Scientist: The target is RnfABCDGE type electron transport complex subunit B, from a Gammaproteobacteria bacterium.

Target sequence: MADRPRRTGWSWCTSQLNPRLNSEITVSDIDQCLPQTQCTVCGFPGCLEYANALFNNETQINRCPPGGAVTLSSLANQLNHPEIPLADDCAPYAGRFVAEIIESECIGCTLCIDPCPVDAIVGASRQMHSILADDCTGCELCLNFCPVDCIVMVKHSDHQKGETWPEFLDSEVTRWRHLAARHRSRMQTQQESTDVAQREEIKQEIRKAVNRERTKRWKTKKRATRLSHSQTSSQ

Starting minibinder: SEERERLRREAKRELKEFMREFFRRFGYGAFQGEEEFRAMDEVMRDILEEFPFSEEERKEIKREAFKEVLEEYWEEQERRRQ

Structure prediction before any mutation:
Amino acid sequence: MADRPRRTGWSWCTSQLNPRLNSEITVSDIDQCLPQTQCTVCGFPGCLEYANALFNNETQINRCPPGGAVTLSSLANQLNHPEIPLADDCAPYAGRFVAEIIESECIGCTLCIDPCPVDAIVGASRQMHSILADDCTGCELCLNFCPVDCIVMVKHSDHQKGETWPEFLDSEVTRWRHLAARHRSRMQTQQESTDVAQREEIKQEIRKAVNRERTKRWKTKKRATRLSHSQTSSQ
Amino acid sequence: SEERERLRREAKRELKEFMREFFRRFGYGAFQGEEEFRAMDEVMRDILEEFPFSEEERKEIKREAFKEVLEEYWEEQERRRQ
């Protein structure tokens, strides 16, 4: 378990697991196999991080449902790995959707903006927000950050079949890769002014405060029950 | 009914008090992190479960409370900048 388990069980030489020994494959080469939807279904924060994990032999080639058989075959070829079925813990791809904000329900909270991995959501505080449909990958990440559930997924009605992926034009994938890189750069700029230890301390303080609030509310329910019984008994 | 309206006002008041305290203590921007947002949202769900409302009514109460607190927060932030 602690040694190099990603290579155990194969009858191949170790050169097939080492990109330097296997014709100078780069993380960029692996990332080119991915459709750039940035959906995190693979378990990584974005397509580049999944590509990097594959490069480092930290994950398997079967974790990208949006890329489907095309991505699987491309990754298998790049990494000299046999094809394997989609991982059981990856949700199957449900087809092409785009997010839409129900503007009458939007409260202008801005919480969905930074989670969009391609910066497709435009808006400002106190203004209702809009999604740039042409930039949306359908990843659904924004739904997790809407406190009022005003974001819905609608079927993508006018897509053409792509040359590489049946669901995506090559131009869309190229654009999503660029938008995702710009999003990462913007988020990195935000992080550069932050003390990592200080940010972790703030996260821990929030967890503690949430736990205290939940405990307080549980005790209040118990006290109300006891007060109800006590009031009945004392009369 | 008047009792149902009273409970609705009480639920909204409790949500607003919780959100005001958390936004005051940690700043609104801290809740742009997924774990931090989920943690806050779970407390709001716990609060609303103490009241006898449907899921759709809970969603509406939450939206109203959240909007009102955010308006207060942003107005205070603008006032401090001036």
């Amino acid at each position: 378990m602690a040694d190099r388990p990603r290579r155990t069980g194969w009858s191949w030489c170790t050169s097939q697991l080492n990109p330097r020994l296997n014709s100078e494959i780069t993380v960029s080469d692996i990332d080119q196999c991915l459709p750039q939807t940035q959906c995190t279904v693979c378990g990584f924060p974005g397509c580049l991080e999944y590509a990097n994990a594959l490069f480092n032999n930290e994950t398997q080639i079967n974790r990208c449902p949006p890329g489907g058989a095309v991505t699987l075959s491309s990754l298998a070829n790049q990494l000299n790995h046999p094809e394997i079925p989609l991982a059981d813990d990856c949700a199957p791809y449900a087809g092409r959707f785009v997010a839409e904000i129900i503007e009458s329900e939007c409260i202008g909270c801005t919480l969905c903006i930074d989670p969009c991995p391609v910066d497709a959501i435009v808006g400002a505080s106190r203004q209702m927000h809009s999604i740039l449909a042409d930039d949306c990958t359908g990843c659904e990440l924004c739904l997790n950050f809407c406190p009022v559930d005003c974001i819905v997924m609608v079927k993508h009605s006018d897509h053409q079949k792509g040359e590489t992926w049946p669901e995506f034009l090559d131009s869309e994938v190229t654009r999503w890769r660029h938008l995702a890189a710009r999003h990462r750069s913007r988020m990195q700029t935000q992080q550069e002014s932050t003390d990592v230890a200080q940010r972790e301390e703030i996260k821990q303080e929030i967890r503690k405060a949430v736990n205290r609030e939940r405990t307080k509310r549980w005790k209040t329910k118990k006290r109300a029950t006891r007060l109800s019984h006590s009031q009945t008994s004392s009369q | 009914s008047e009792e149902r309206e009273r409970l609705r006002r009480e639920a909204k008041r409790e949500l607003k008090e919780f959100m005001r305290e958390f936004f005051r203590r940690f700043g609104y921007g801290a809740f742009q992190g997924e774990e931090e947002f989920r943690a806050m949202d779970e407390v709001m769900r716990d609060i609303l479960e103490e009241f006898p409302f449907s899921e759709e009514e809970r969603k509406e109460i939450k939206r109203e409370a959240f909007k009102e607190v955010l308006e207060e927060y942003w107005e205070e932030q603008e006032r401090r900048r001036q």

Colleague: The structures and binding outcomes here are all computer predictions rather than measurements.

Scientist: If we introduce Q32R, should we expect the binder to improve?

Colleague: Yes, an improvement is expected. In the binder's second helix, Q32 only grazes the target. Arginine hydrogen-bonds to target T110 and forms a salt bridge with D114, so a long, positive side chain probably suits this spot. The variant becomes the baseline.

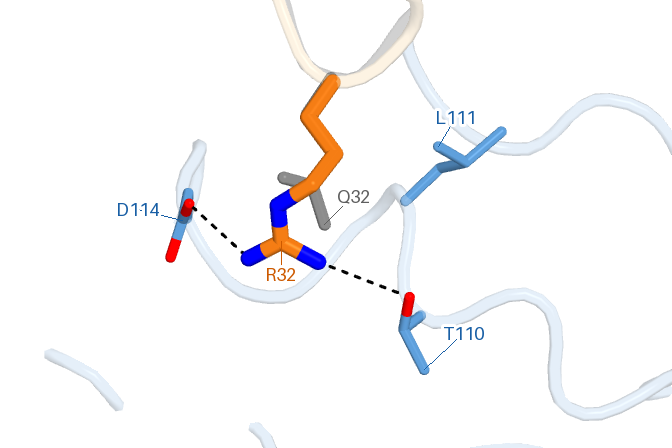
Q32R beside target T110, L111 and D114, with the old side chain gray, the new one orange and target residues blue. Each close-up shows one of several predicted models, with close polar atoms joined by dashes; the text goes by what most predictions agree on, which may be fewer bonds.

Scientist: Does F51M+K62H make the association less stable?

Colleague: Yes, it is predicted to be less stable, so the baseline stays. In the binder's fourth helix, K62 hydrogen-bonds to the backbone of target P147, which histidine hardly reaches. Loop position 51 has no lasting target contact either way, but could affect the binder's fold. Either replacement might be responsible.

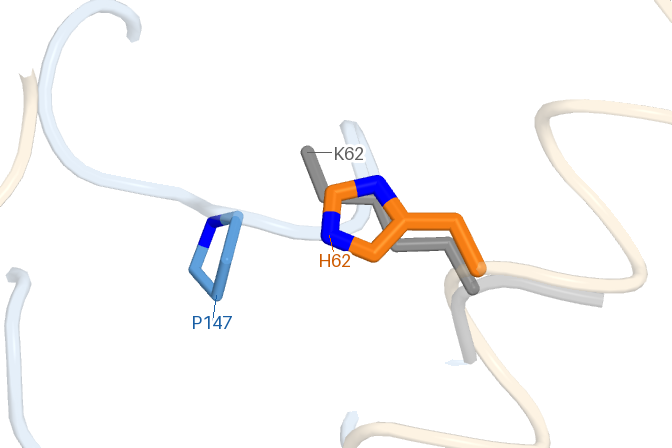
K62H near target P147.

Scientist: Does F22Y+F31R+V43S+K67F retain, exceed or fall short of the baseline's binding?

Colleague: It is predicted to fall far short, and is dropped. The binder shifts position. Its residue 22 moves from target A209 and V210 to I206, while residue 31 leaves I206 for L111. Serine keeps little of V43's contact with target V210, E213 and R214, and residue 67 stays against I107. Making several greasy side chains more polar plausibly disrupts the fit along the target's helix.

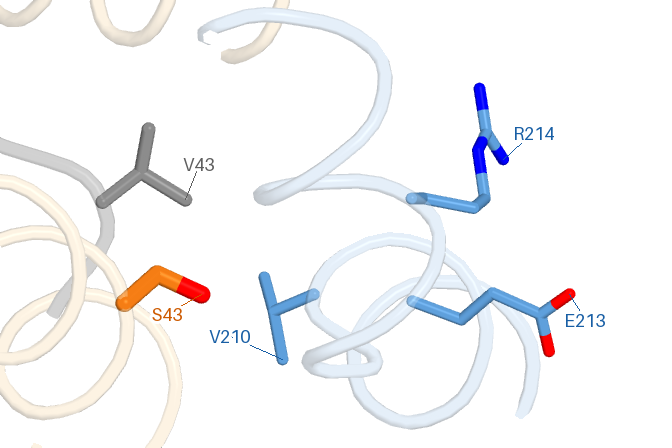
V43S with target V210, E213 and R214.

Scientist: Is V43L+D46L+P52A+L70F an upgrade for binding?

Colleague: No, it's a large predicted downgrade, and we discard it. In the binder's third helix, L43 loses touch with target R214, and L46 rests against that arginine without aspartate's salt bridge. F70 reaches more of the target, including G108 and R126, while loop position 52 stays clear. Binder F22 and F31 also lose their hydrophobic partners, so the added bulk may unseat the helices.

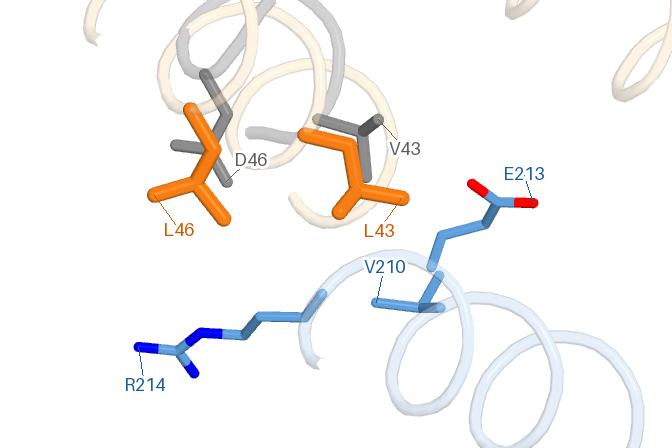
V43L and D46L with target V210, E213 and R214.

Scientist: Is F37V+E42A predicted to strengthen or weaken binding?

Colleague: To strengthen it, making this the new baseline. Both side chains, in the binder's third helix, shrink. V37 keeps target F145 but gives up L111 and P147, and A42 still touches R214 without the salt bridge. Meanwhile, binder E34 gains a hydrogen bond to target N144. Less bulk may let the helix settle better, though neither replacement can be credited alone.

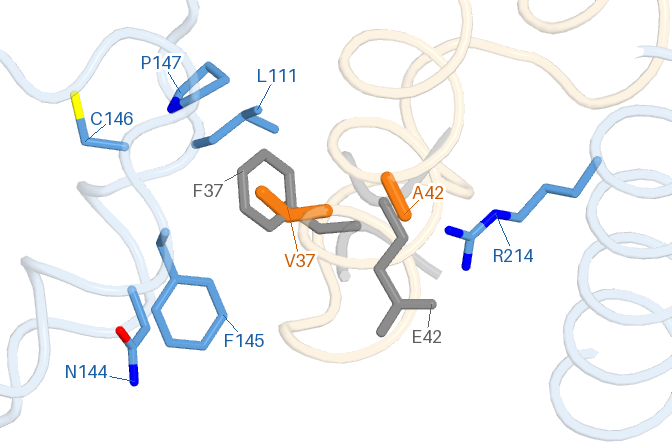
F37V and E42A among target L111, N144, F145, P147 and R214.

Scientist: Could you check whether E34M+D46S+E49Q+R63K gives the target a stronger partner?

Colleague: No, a much weaker one is predicted, so it is set aside. Methionine cannot keep E34's hydrogen bond to target N144, and S46 and Q49 give up salt bridges to target R214 and K221. K63 still pairs with target E105 but leaves I107. Removing acids that face a basic stretch of the target is a likely contributor.

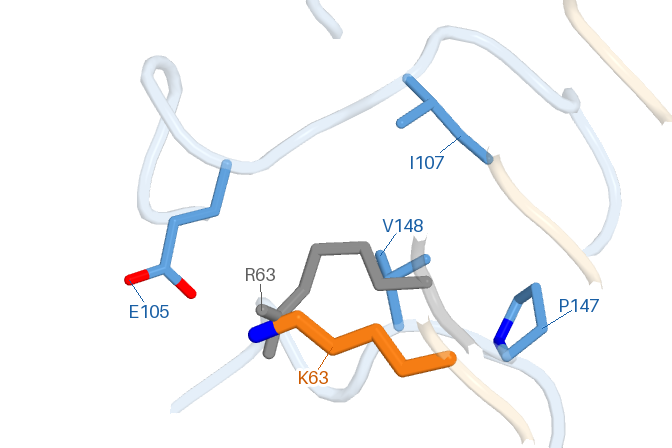
R63K with target E105, I107, P147 and V148.

Scientist: Should we expect an improvement from R32L+R38K+A42P+F66D?

Colleague: No, expect a steep decline, and the baseline stands. The prediction cannot place this variant reliably, so only the old contacts are informative. Binder R32 and R38 hydrogen-bond to target T110 and the N144 backbone, A42 touches R214, and F66 covers I107 and P147. Proline could distort the third helix, and aspartate would bring charge to a hydrophobic patch.

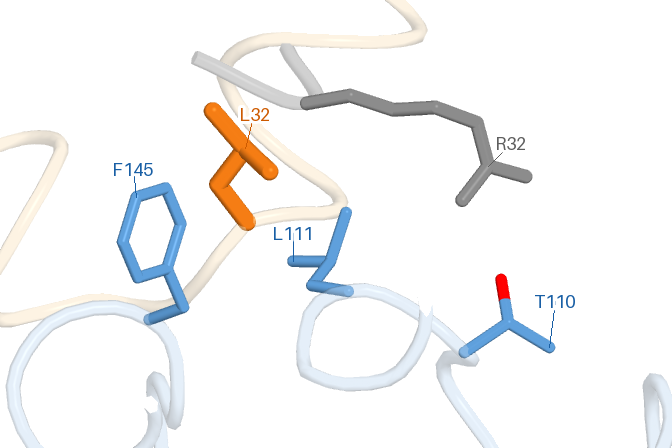
R32L, laid onto the baseline's pose, with target T110, L111 and F145.

Scientist: Does A30V destabilize the association?

Colleague: Yes, sharply in the prediction, so we keep alanine. In the binder's second helix, A30 just brushes target I202 and I206, while valine sits against both. That extra contact doesn't explain the decline. Perhaps a branched side chain is awkward in this helix or crowds the site.

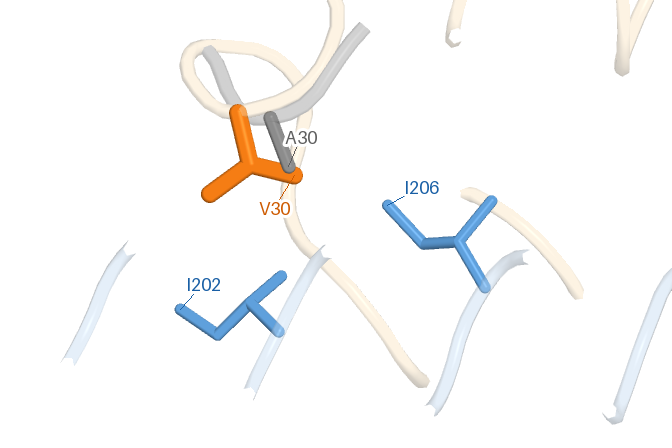
A30V beside target I202 and I206.

Scientist: How does E17D compare with the baseline's binding?

Colleague: It is predicted to retain it, and the baseline is unchanged. Neither acid at this position in the binder's first helix holds a contact with the target, which probably explains the tolerance.

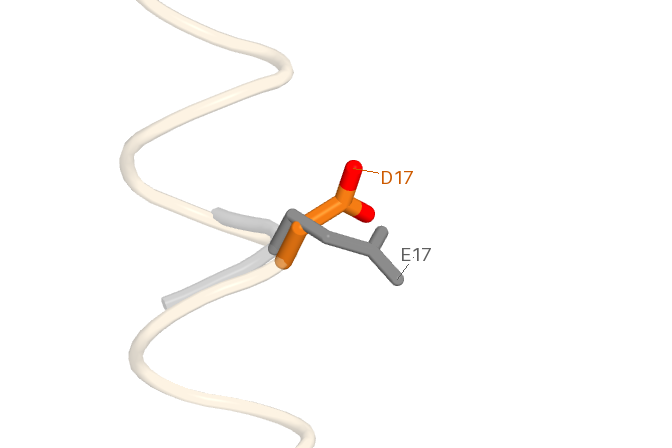
E17D, with no target residue close enough to draw.

Scientist: Would E36K+K62I be an upgrade?

Colleague: No, it's a severe predicted downgrade and isn't kept. No dependable bound arrangement emerges. In the baseline, binder E36 lies against target K203 and I206, so lysine there could face charge repulsion. Isoleucine also cannot make K62's hydrogen bond to the target's P147 backbone. This trial can't separate the two.

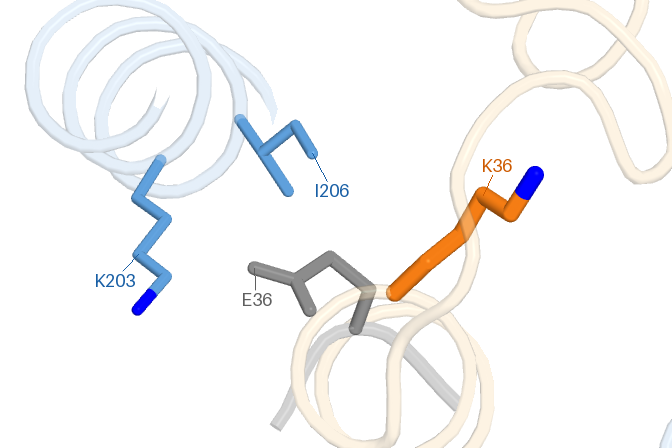
E36K with target K203 and I206.

Scientist: Does M19L+Y28F+R38Q+D41K strengthen or weaken binding?

Colleague: It is predicted to strengthen it and becomes the baseline. Binder K41 rests on target P147 and forms a salt bridge with D149, where aspartate offered little contact and a like charge. Binder K62 also switches to D149. F28 loses tyrosine's hydrogen bond to the target's C109 backbone but still covers C109 and L111. Q38 preserves the bond to the N144 backbone, and position 19 stays off the interface. The charge reversal is an appealing explanation, but it isn't isolated.

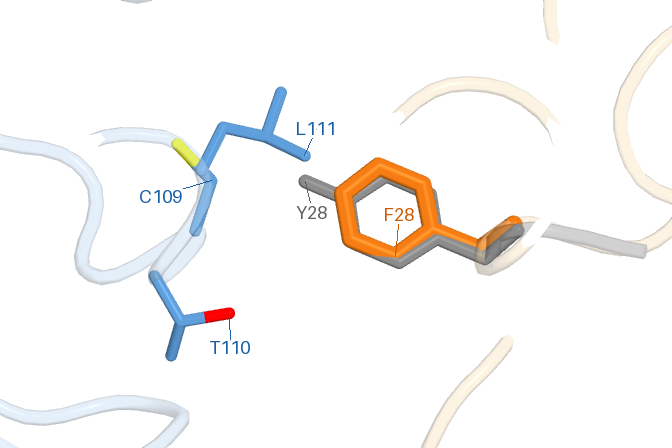
Y28F with target C109, T110 and L111.

Scientist: Would F26L+E35I+M40F+E75D make a stronger partner?

Colleague: No, a far weaker one by prediction, so we leave it. Binder L26 no longer reaches target A209, I35 forfeits the salt bridge to R207, and F40 loses methionine's faint contact with L111. D75 gains a salt bridge to target R126, but that apparently cannot offset the other changes, which include binder F31 leaving I206.

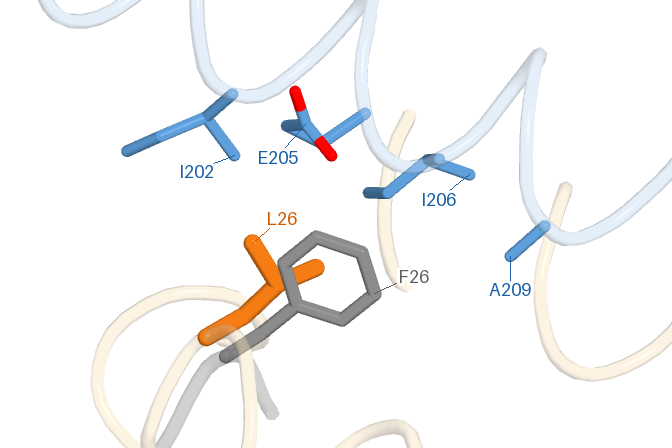
F26L with target I202, E205, I206 and A209.

Scientist: Should W74Y improve the binder?

Colleague: No, expect no meaningful change, and tryptophan stays. In the binder's fourth helix, W74 spans target C109, S125 and R126. Tyrosine keeps only R126, which binder E71 now pairs with too. The smaller ring seems sufficient here.

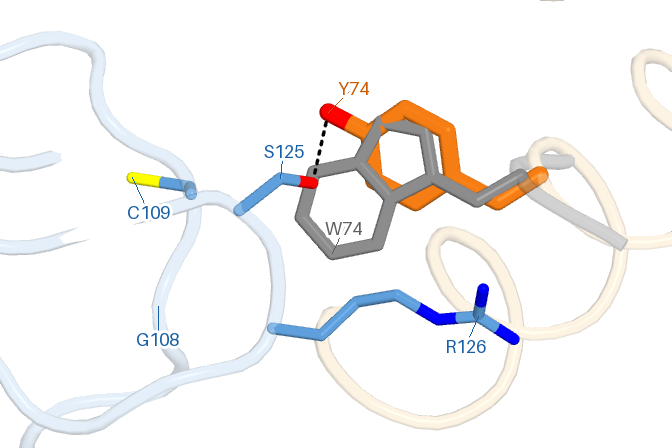
W74Y with target G108, C109, S125 and R126.

Scientist: Does K62I alone make the association less stable?

Colleague: No, predicted stability is about the same, so the baseline holds. Isoleucine trades the salt bridge with target D149 for light contact with P147 and V148. This points toward E36K as the trouble in the earlier pair, although the baseline has since gained K41, which may make K62 dispensable.

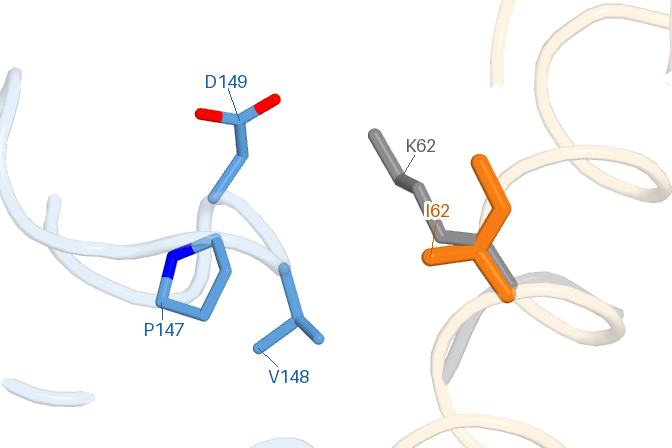
K62I near target P147, V148 and D149.

Scientist: Does R32K+K67Q retain, exceed or fall short of the baseline?

Colleague: It retains the predicted binding and isn't adopted. Binder K32 loses the hydrogen bond to target T110 but stays loosely near D114, while Q67 touches I107 as lysine does. Positive charge at 32 may matter more than that particular bond.

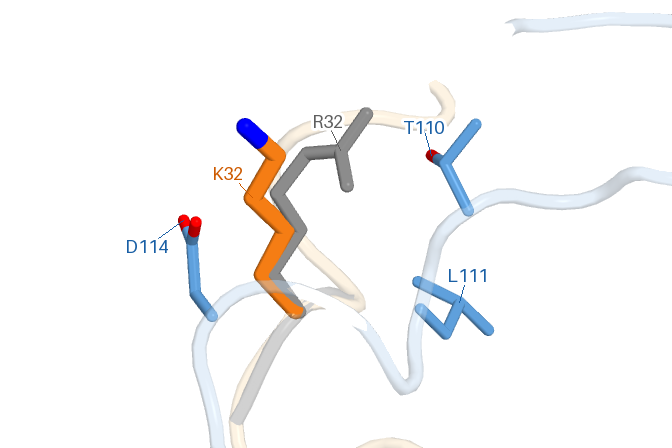
R32K with target T110, L111 and D114.

Scientist: Is E3Q+L7T+F28S+K41R an upgrade?

Colleague: No, it's a major predicted downgrade and is left behind. Binder positions 3 and 7 make no regular target contact. R41 keeps the salt bridge to target D149 and adds a hydrogen bond to the C146 backbone. Serine, however, loses F28's hold on target C109 and L111, and binder F22 and F31 change partners. The missing ring is the likeliest cause, though L7T could also disturb the fold.

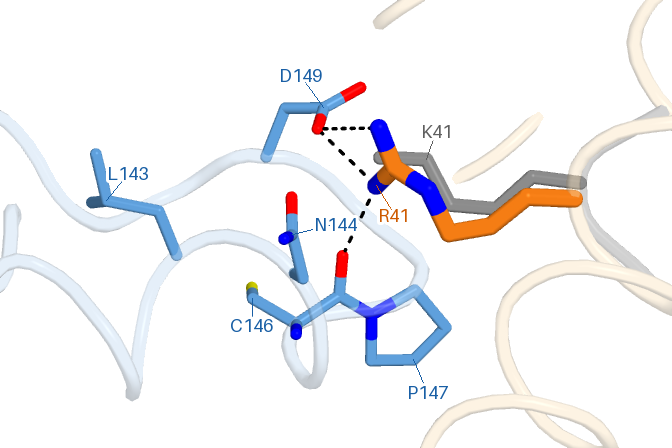
K41R with target L143, N144, C146, P147 and D149.

Scientist: Which design comes out best overall?

Colleague: The one carrying M19L+Y28F+Q32R+F37V+R38Q+D41K+E42A. It has a confidently modelled interface and is predicted to bind far better than the start.

Final sequence: SEERERLRREAKRELKEFLREFFRRFGFGAFRGEEEVQAMKAVMRDILEEFPFSEEERKEIKREAFKEVLEEYWEEQERRRQ

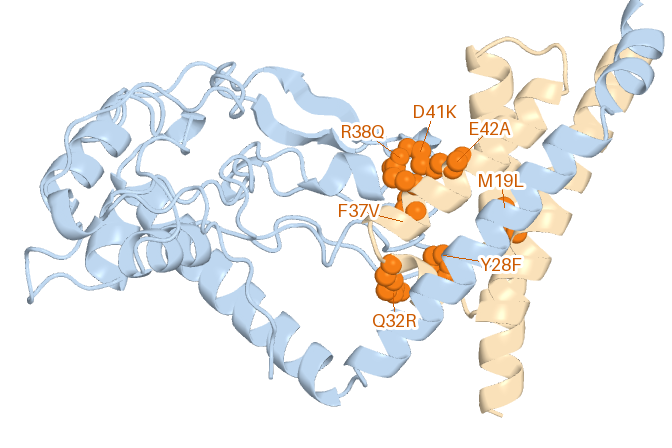
The final complex, with the target pale blue, the binder pale orange and the side chains that differ from the start as orange spheres.

Scientist: What does this target want from a binder?

Colleague: The predictions favor covering two surfaces, though much of the evidence comes from combined replacements. Along the target's helix, binder F22, F26 and F31 supply rings against I206, A209 and V210, with valine at 43 and a small residue at 30. Acids at binder positions 14, 35, 36, 46 and 50 complement the target's K203, R207, R214 and R217.

Around the target's cysteine-rich loops, they favor aromatic binder residues at 28 and 66, against C109, L111, I107 and P147. Positive side chains suit 32 and 41, near target D114 and D149. Hydrogen-bonding groups at 34 and 38 meet target N144, alongside compact residues at 37 and 42. Binder positions 17, 62, 67 and 74 tolerate some variation.

The predictions argue against replacing those rings with polar side chains, stripping or reversing the acids along the target's helix, adding bulk at 30, or putting proline within a binding helix.